The starting design is a 126-residue nanobody modelled against a ubiquitin-hydrolase Zn-finger-containing protein from Bradyrhizobium.

Target: MRSVGEAPMKSERDGINPAVKPSGTGCVDCMASGRWWFHLRRCAACGYIGCCDSSPNQHASKHYAATGHPVITSFEPGEHWFYDYRTEQPFAGPKLHPPHAHPPEQPVPGPAGAVPSNWQTLIRG

Starting design: QVQLVESGGGLVQAGGSLRLSCAVSGRIYGNDNMGWFRQAPGKEREFVATIMSFIGRTLYADSVKGRFTISRDTAKNMVFLQMNSLKIEDTALYYCAVQLARGISSVIDDKDYNYWGQGTQVTVSS

Predicted structure:
């Protein structure tokens, strides 16, 4: 657990590549395995799109564990934040290569057809 | 809009425990952050703890780490602050606050929180 009062660490060298495009509009590993996601995160280093920690599979955090890429940003329409897994704090990051979010008409949770009817009881708190 | 009502404050002896509750009504989104701040007389309002719902993690001020626990009941739309091992220095008016996930640059700065309750008084006696 990170202590409050430390200055937020911010570095463009440190896990942010503004030129890299997002991998697509949905969670890569959910789509590959027939699973579903609640909200989406974008790895700021490589553009990997993975599902959030409230999702059953938590692919964004697994991506951090596997790659060490420390910074994610929201891929949800209307959300503007970066999060650094190492400092455990959000920060205001630079603009990344568009798109900045999945299409607003895309279902949440998604993908269409894979979301169980009782999904609200399955999201993690 | 969004309304917050704190409860559970009171008078407690040093070393004791108290649980604060915050009932949240109105429209909130699942990614919005919920936190607690406090203000002692003559001092600036200071961060206590937050559930960073946008990332699913918690953060605590150093002064309360290990003694306070923030939690959430999403079904009841409530946030709690369990306060153990209370010290005289914990005496303050405690506020519940909501931060919208639209533009987050800090979770510890009270000016970045959008909605606030009226506060509940916690008084720790020796």
């Amino acid at each position: 657990m990170r202590s409050v009062g430390e200055a937020p660490m911010k570095s463009e060298r440190d896990g942010i590549n503004p030129a890299v495009k997002p991998s697509g509009t949905g969670c890569v590993d959910c789509m590959a395995s027939g699973r579903w996601w609640f909200h989406l995160r974008r790895c700021a280093a490589c553009g990997y799109i993975g599902c959030c920690d409230s999702s059953p599979n938590q692919h964004a955090s697994k991506h951090y564990a596997a790659t060490g890429h420390p910074v994610i940003t929201s891929f949800e329409p209307g959300e503007h934040w970066f999060y650094d897994y190492r400092t455990e704090q959000p920060f205001a990051g630079p603009k990344l290569h568009p798109p900045h979010a999945h299409p607003p008409e895309q279902p949440v949770p998604g993908p269409a057809g894979a979301v169980p009817s009782n999904w609200q009881t399955l999201i993690r708190g | 809009q969004v309304q917050l009502v704190e409860s559970g404050g009171g008078l407690v002896q040093a070393g004791g425990s108290l649980r604060l509750s915050c009932a949240v009504s109105g429209r909130i989104y699942g990614n919005d952050n919920m936190g607690w701040f406090r203000q002692a007389p003559g001092k600036e309002r200071e961060f206590v703890a937050t559930i960073m719902s946008f990332i699913g993690r918690t953060l605590y001020a150093d002064s309360v780490k290990g003694r306070f626990t923030i939690s959430r009941d999403t079904a009841k739309n409530m946030v709690f602050l369990q306060m153990n091992s209370l010290k005289i220095e914990d005496t303050a008016l405690y506020y519940c606050a909501v931060q919208l996930a639209r533009g987050i640059s800090s979770v510890i700065d009270d000016k970045d929180y959008n909605y606030w309750g009226q506060g509940t008084q916690v008084t720790v006696s020796s």

Residues are numbered sequentially along each chain, without an antibody numbering scheme. The binder lays CDR2 and CDR3 across target strands bearing Trp81, Tyr83 and Pro90, while CDR1 reaches the target's loop residues His39 and Glu79. All structures and binding effects here are computed, not measured. Each step alters the working design, the best one so far.

M52V replaces a CDR2 methionine that grazes the target's Tyr83, Glu88 and Pro90. Is predicted binding preserved, improved or reduced? Greatly reduced, and the model cannot place the variant reliably. Such light contacts hardly explain the loss, though methionine may support the shape of its own loop.

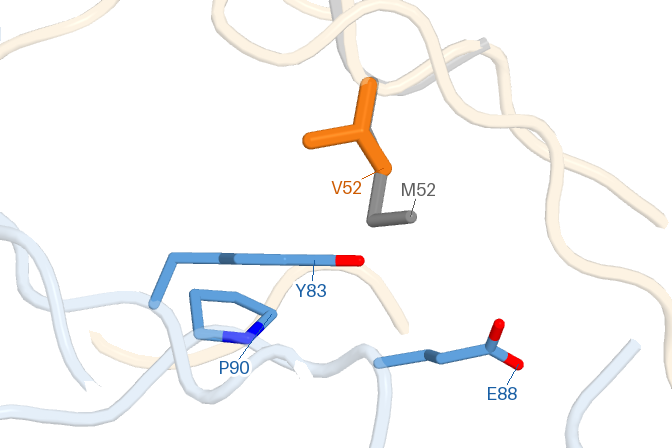
M52V overlaid on the earlier pose near Tyr83, Glu88 and Pro90, with the old side chain gray, the new one orange and target residues blue. Here and below, any dashes link polar atoms that lie close in one sampled model; the description keeps to bonds found in a majority of the models.

F54L, I55S, G103S and I104D come together. In CDR2, Phe54 rests on the target's Trp81, Tyr83 and Pro90 and makes a backbone hydrogen bond with Arg41, while Ile55 meets Ile72, Trp81 and Tyr83. In CDR3, Gly103 skims the target's His80, and Ile104 pairs backbones with His80 and covers Trp81 and Pro90. Is computed binding increased, decreased or unchanged? Sharply decreased, with no trustworthy pose. Stripping hydrophobic surface from an aromatic patch is a plausible cause, but no single change can be blamed.

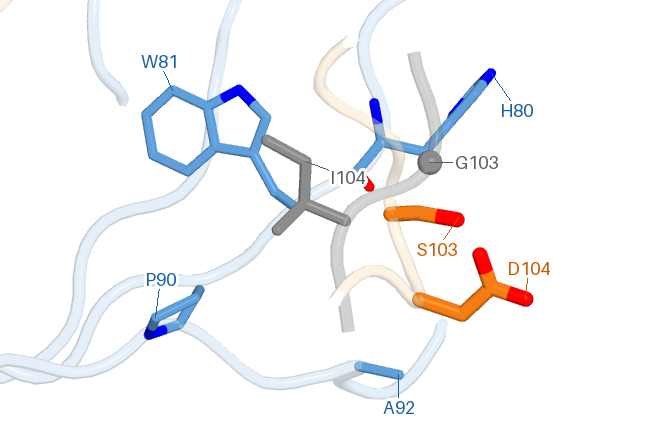
I104D and G103S overlaid on the earlier pose, with the target's His80, Trp81, Pro90 and Ala92.

If we make I55Y alone, enlarging the CDR2 residue that meets the target's Ile72, Trp81 and Tyr83, do we lose predicted affinity? Yes, it falls steeply, and the binder's placement becomes uncertain. The site may have too little room for a ring.

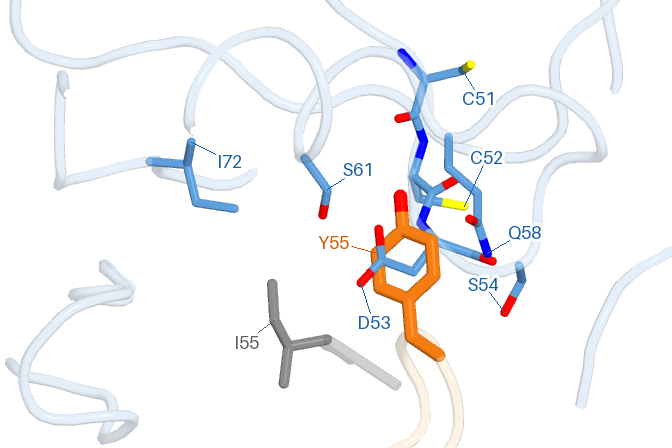
I55Y overlaid on the earlier pose, near target residues including Asp53, Ser54 and Ile72.

Arg102 in CDR3 only brushes the target's Gly78, Glu79 and His80. Does R102H preserve, improve or reduce modelled binding? It roughly preserves it, so the arginine stays. His102 forms a backbone-to-backbone hydrogen bond with His80, which requires no particular side chain.

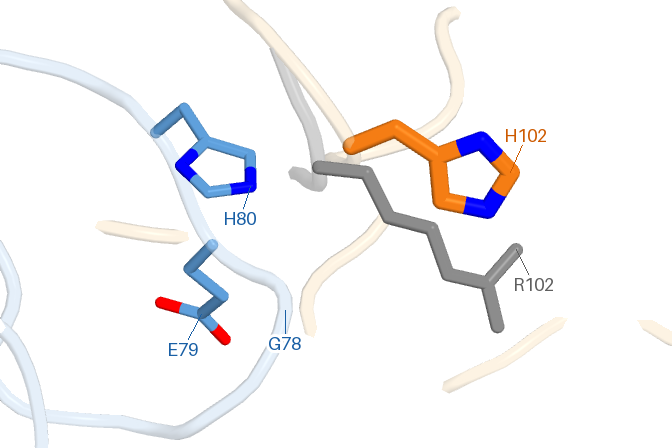
R102H beside the target's Gly78, Glu79 and His80.

Asn31 in CDR1 hydrogen-bonds to the target's His39 and Glu79 and lies against the latter. Would you class predicted binding after N31Y as increased, decreased or unchanged? Decreased. Tyr31 leans on His39 without those hydrogen bonds, and the binder's Ile104 loses its backbone bond to His80. A bulky ring seems to fit this polar site poorly.

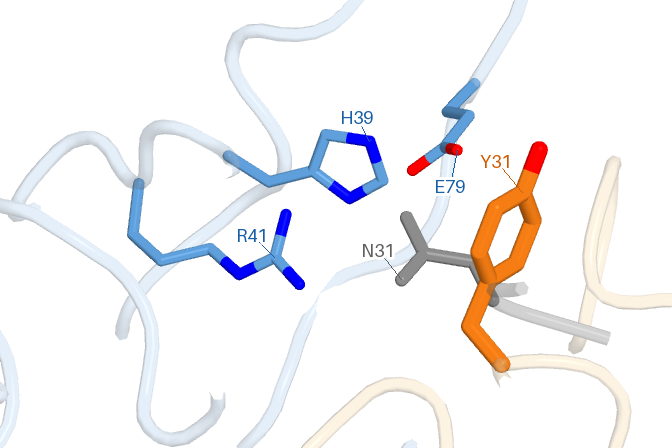
N31Y with the target's His39, Arg41 and Glu79.

N31I puts isoleucine in place of that same partner of His39 and Glu79. Do we lose computed affinity? Yes, a great deal, and no dependable pose emerges. Isoleucine is near asparagine in size but its side chain cannot hydrogen-bond, which suggests that polarity matters here.

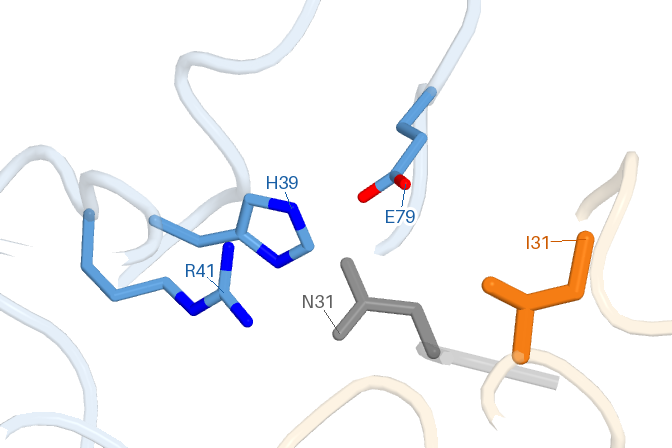
N31I with the target's His39, Arg41 and Glu79.

Now take F54L, L59F, G103S and I104L together. Phe54 and Ile104 share the target's Trp81 and Pro90, Leu59 in CDR2 touches Gln89, and Gly103 skims His80. Is predicted binding preserved, improved or reduced? Heavily reduced, leaving the pose unresolved. The hydrophobic positions all stay hydrophobic, so shape may matter too, although the individual effects cannot be separated.

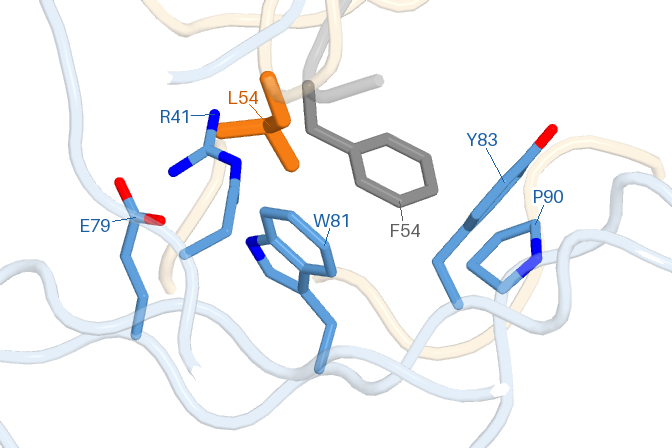
F54L among the target's Arg41, Glu79, Trp81, Tyr83 and Pro90.

I55T swaps the isoleucine against the target's Ile72, Trp81 and Tyr83 for a smaller, polar residue. Is modelled binding increased, decreased or unchanged? Strongly decreased, with no reliable placement. Threonine keeps the branching but offers less nonpolar surface. Taken with the tyrosine result, this suggests a need for a medium-sized hydrophobic side chain.

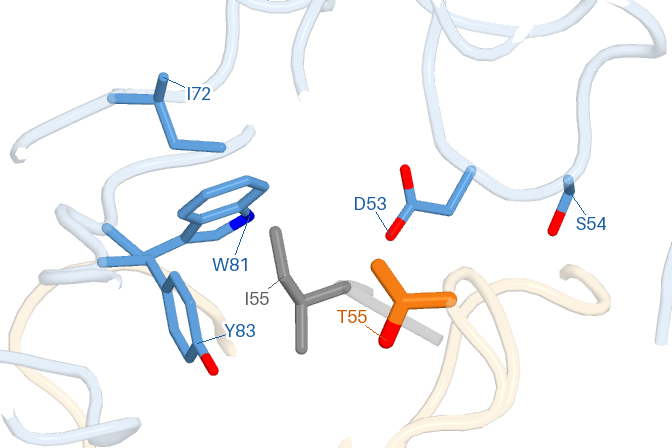
I55T overlaid on the earlier pose, near target residues including Ile72, Trp81 and Tyr83.

If we make M52F, at the methionine lightly touching the target's Tyr83, Glu88 and Pro90, do we lose predicted affinity? Yes, severely, and the model settles on no convincing arrangement. Both a smaller branched residue and a larger ring fare badly, so methionine's slim, flexible chain may suit a tight space.

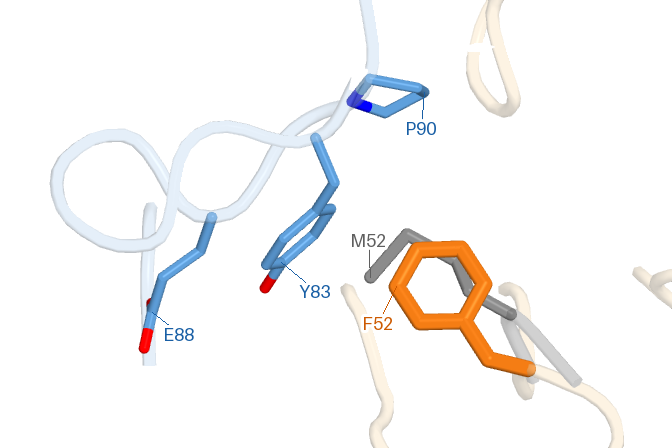
M52F overlaid on the earlier pose, with the target's Tyr83, Glu88 and Pro90.

G30Y and N31D in CDR1 arrive with G103R and D112E in CDR3. Gly30 and Asp112 have no lasting target contact, Asn31 bonds to His39 and Glu79, and Gly103 skims His80. Is computed binding preserved, improved or reduced? Greatly improved, and this becomes the working design.

Tyr30 lies against the target's Phe38, Ser54 and Ile123 and hydrogen-bonds to the backbone of Arg124. Asp31 keeps the His39 bond and adds a salt bridge to Arg41, despite sitting near the like-charged Glu79. Arg103 still only skims His80, Glu112 stays clear of the target, and the binder's Arg57 gains a salt bridge to Glu88. The contacts point to the CDR1 pair, but the gain belongs to the group.

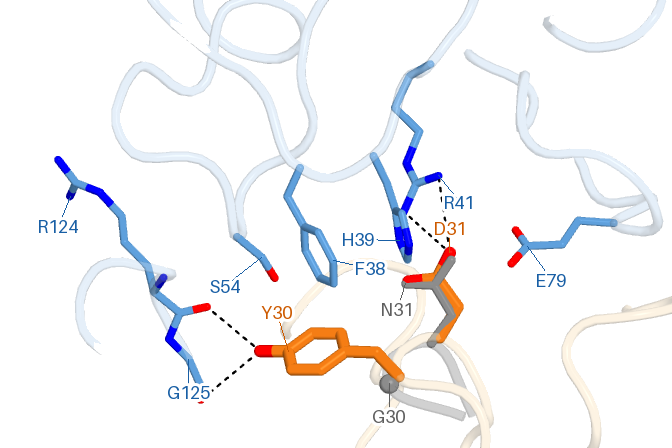
N31D and G30Y with target residues including Phe38, His39, Arg41, Glu79 and Arg124.

Gly56 in CDR2 makes no consistent contact with the target. Does G56V leave predicted binding increased, decreased or unchanged? Increased, and the change is carried forward. Val56 nestles against the target's Asp53 and Ser54. Filling that space apparently outweighs the loss of the bridge from the binder's Arg57 to Glu88.

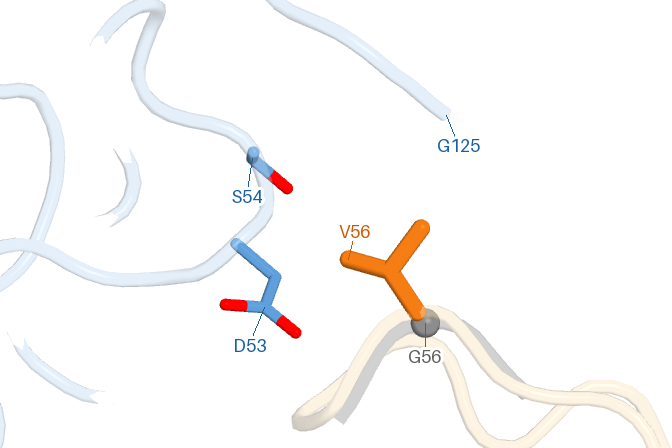
G56V with the target's Asp53, Ser54 and Gly125.

In this working design, Ile55 rests mainly on the target's Tyr83. If we make I55Y here, do we lose modelled affinity? Yes, by a wide margin. Tyr55 reaches Asp53, Tyr83 and Tyr85, but the binder's Phe54 loses its backbone bond with Arg41, and Arg57 trades its salt bridge to Asp53 for one to Glu88. The ring probably makes room by displacing its neighbours.

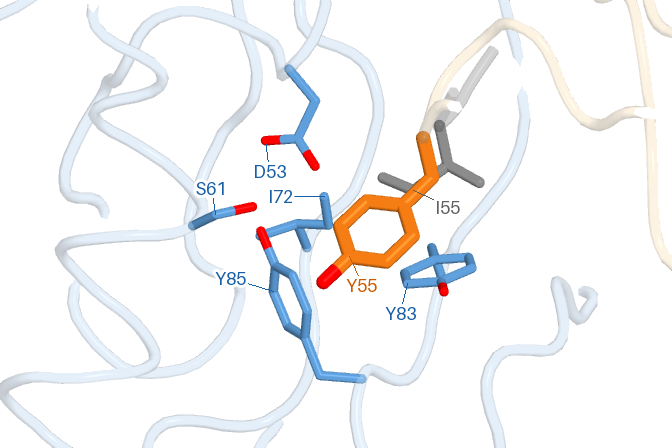
I55Y with target residues including Asp53, Tyr83 and Tyr85.

Ile104 in CDR3 pairs backbones with the target's His80 and covers Trp81 and Pro90. Is predicted binding preserved, improved or reduced after I104H? Greatly reduced. His104 just grazes Trp81, and both the backbone bond and the Pro90 contact are gone. Isoleucine's nonpolar fit likely holds this stretch of backbone in place.

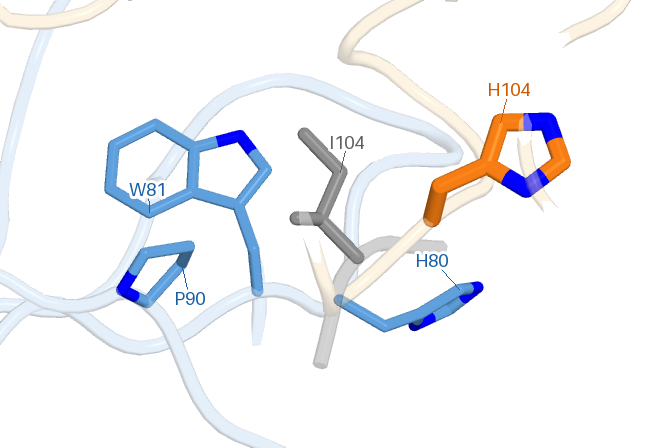
I104H with the target's His80, Trp81 and Pro90.

Tyr29 in CDR1 has no sustained contact with the target. How would you class computed binding after Y29S: increased, decreased or unchanged? Increased, so the serine joins the working design. Ser29 only brushes the target's His39 and Glu79, too little to explain the gain. Removing the ring may let CDR1 settle more comfortably.

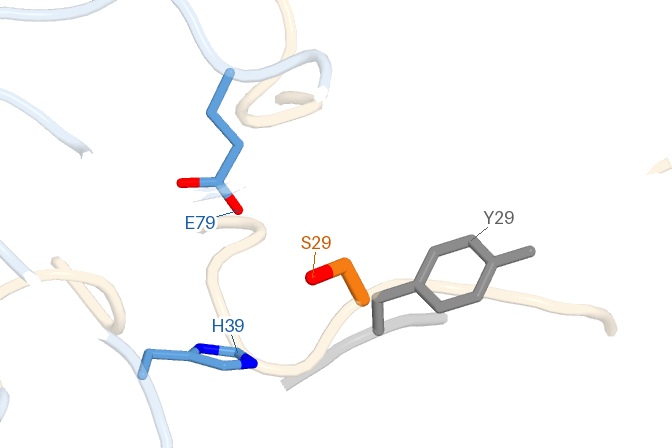
Y29S near the target's His39 and Glu79.

Arg102 now makes a backbone-to-backbone hydrogen bond with the target's His80. If we make R102N, do we lose predicted affinity? No, it stays about level, and the arginine is retained. Asn102 makes the same bond, as histidine did, so this position seems to contribute mostly through its backbone.

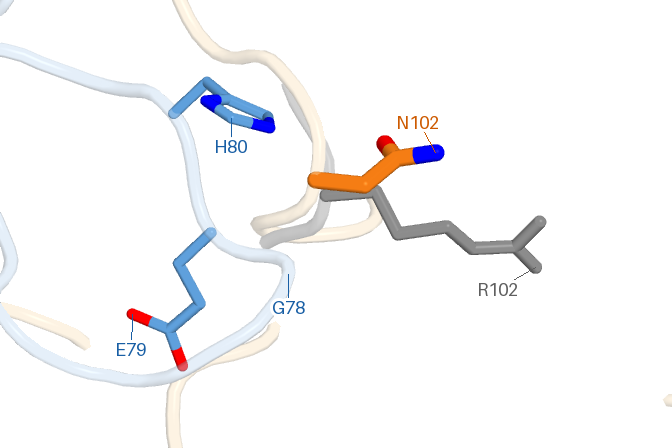
R102N beside the target's Gly78, Glu79 and His80.

Asp31 hydrogen-bonds to the target's His39, forms a salt bridge with Arg41 and lies against the like-charged Glu79. Does D31L preserve, improve or reduce modelled binding? It reduces it sharply. Leu31 retains only nonpolar contact with His39, and the binder's Ala101 leaves Glu79, though Leu59 and Arg103 gain contact with Gln89 and His80 respectively. Any relief from charge repulsion seems small beside the lost polar bonds, in line with the tyrosine and isoleucine results.

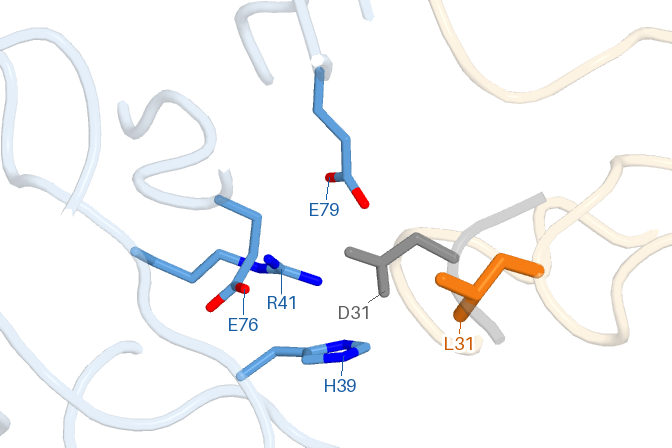
D31L with the target's His39, Arg41, Glu76 and Glu79.

F54D replaces the CDR2 ring that rests on the target's Trp81, Tyr83 and Pro90, at the position with a backbone bond to Arg41. Is predicted binding increased, decreased or unchanged? Greatly decreased. Asp54 forms a salt bridge with Arg41, touches Cys52 and hydrogen-bonds to the target's Ser54. The binder's Ile55 picks up Trp81, while Val56 loses Ser54. These new contacts apparently cannot replace a ring seated on the hydrophobic patch.

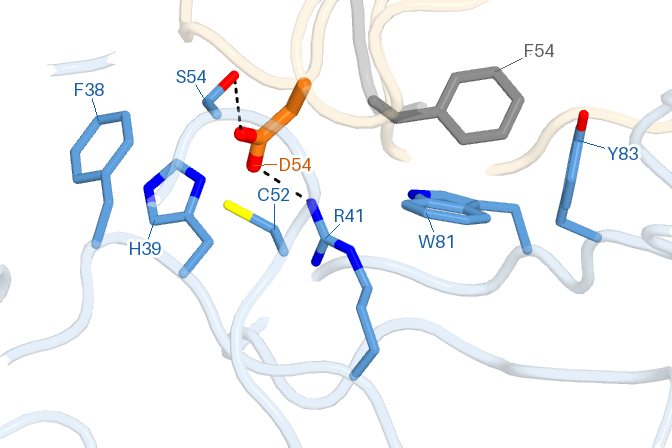
F54D with target residues including Arg41, Cys52, Ser54, Trp81 and Tyr83.

The best design overall carries Y29S, G30Y, N31D, G56V, G103R and D112E. It is predicted to bind far better than the start, with a confidently modelled interface.

Final design: QVQLVESGGGLVQAGGSLRLSCAVSGRISYDDNMGWFRQAPGKEREFVATIMSFIVRTLYADSVKGRFTISRDTAKNMVFLQMNSLKIEDTALYYCAVQLARRISSVIDDKEYNYWGQGTQVTVSS

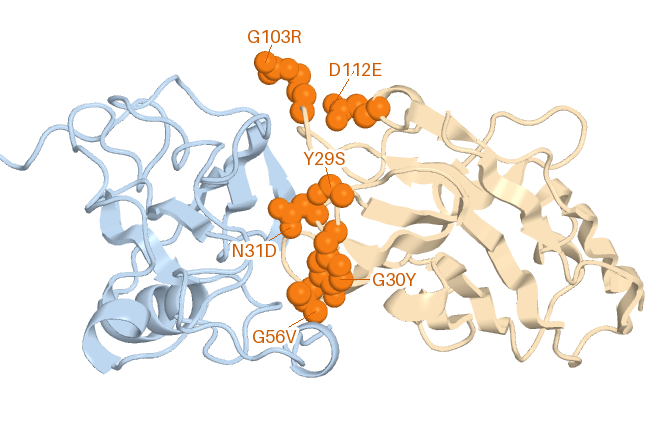
The final complex, with the target pale blue, the binder pale orange and side chains that differ from the start as orange spheres.

The predictions favor a binder that covers the target's Trp81, Tyr83 and Pro90 with closely fitted hydrophobic side chains: an aromatic ring at binder position 54 and isoleucines at 55 and 104, with Val107 also on Pro90. Methionine is preferred at 52 despite its light contacts. Binder positions 102 and 104 pair backbones with the target's His80, and 102 tolerates different polar side chains.

At the target's His39 and Arg41, the predictions favor a small polar residue at binder position 31, which is aspartate in the best design. Around this core they favor serine over tyrosine at 29 and valine at 56 against the target's Asp53 and Ser54. Tyr30 usefully reaches the target's Phe38 and Ile123 in the model, though its effect is never isolated, and Arg57 bridges to Asp53 or Glu88 depending on the variant. The changes to avoid are hydrophobic or bulky residues at 31, branching or a ring at 52, either a bulky ring or a small polar residue at 55, and polar replacements at 54 or 104, even when they offer a new salt bridge.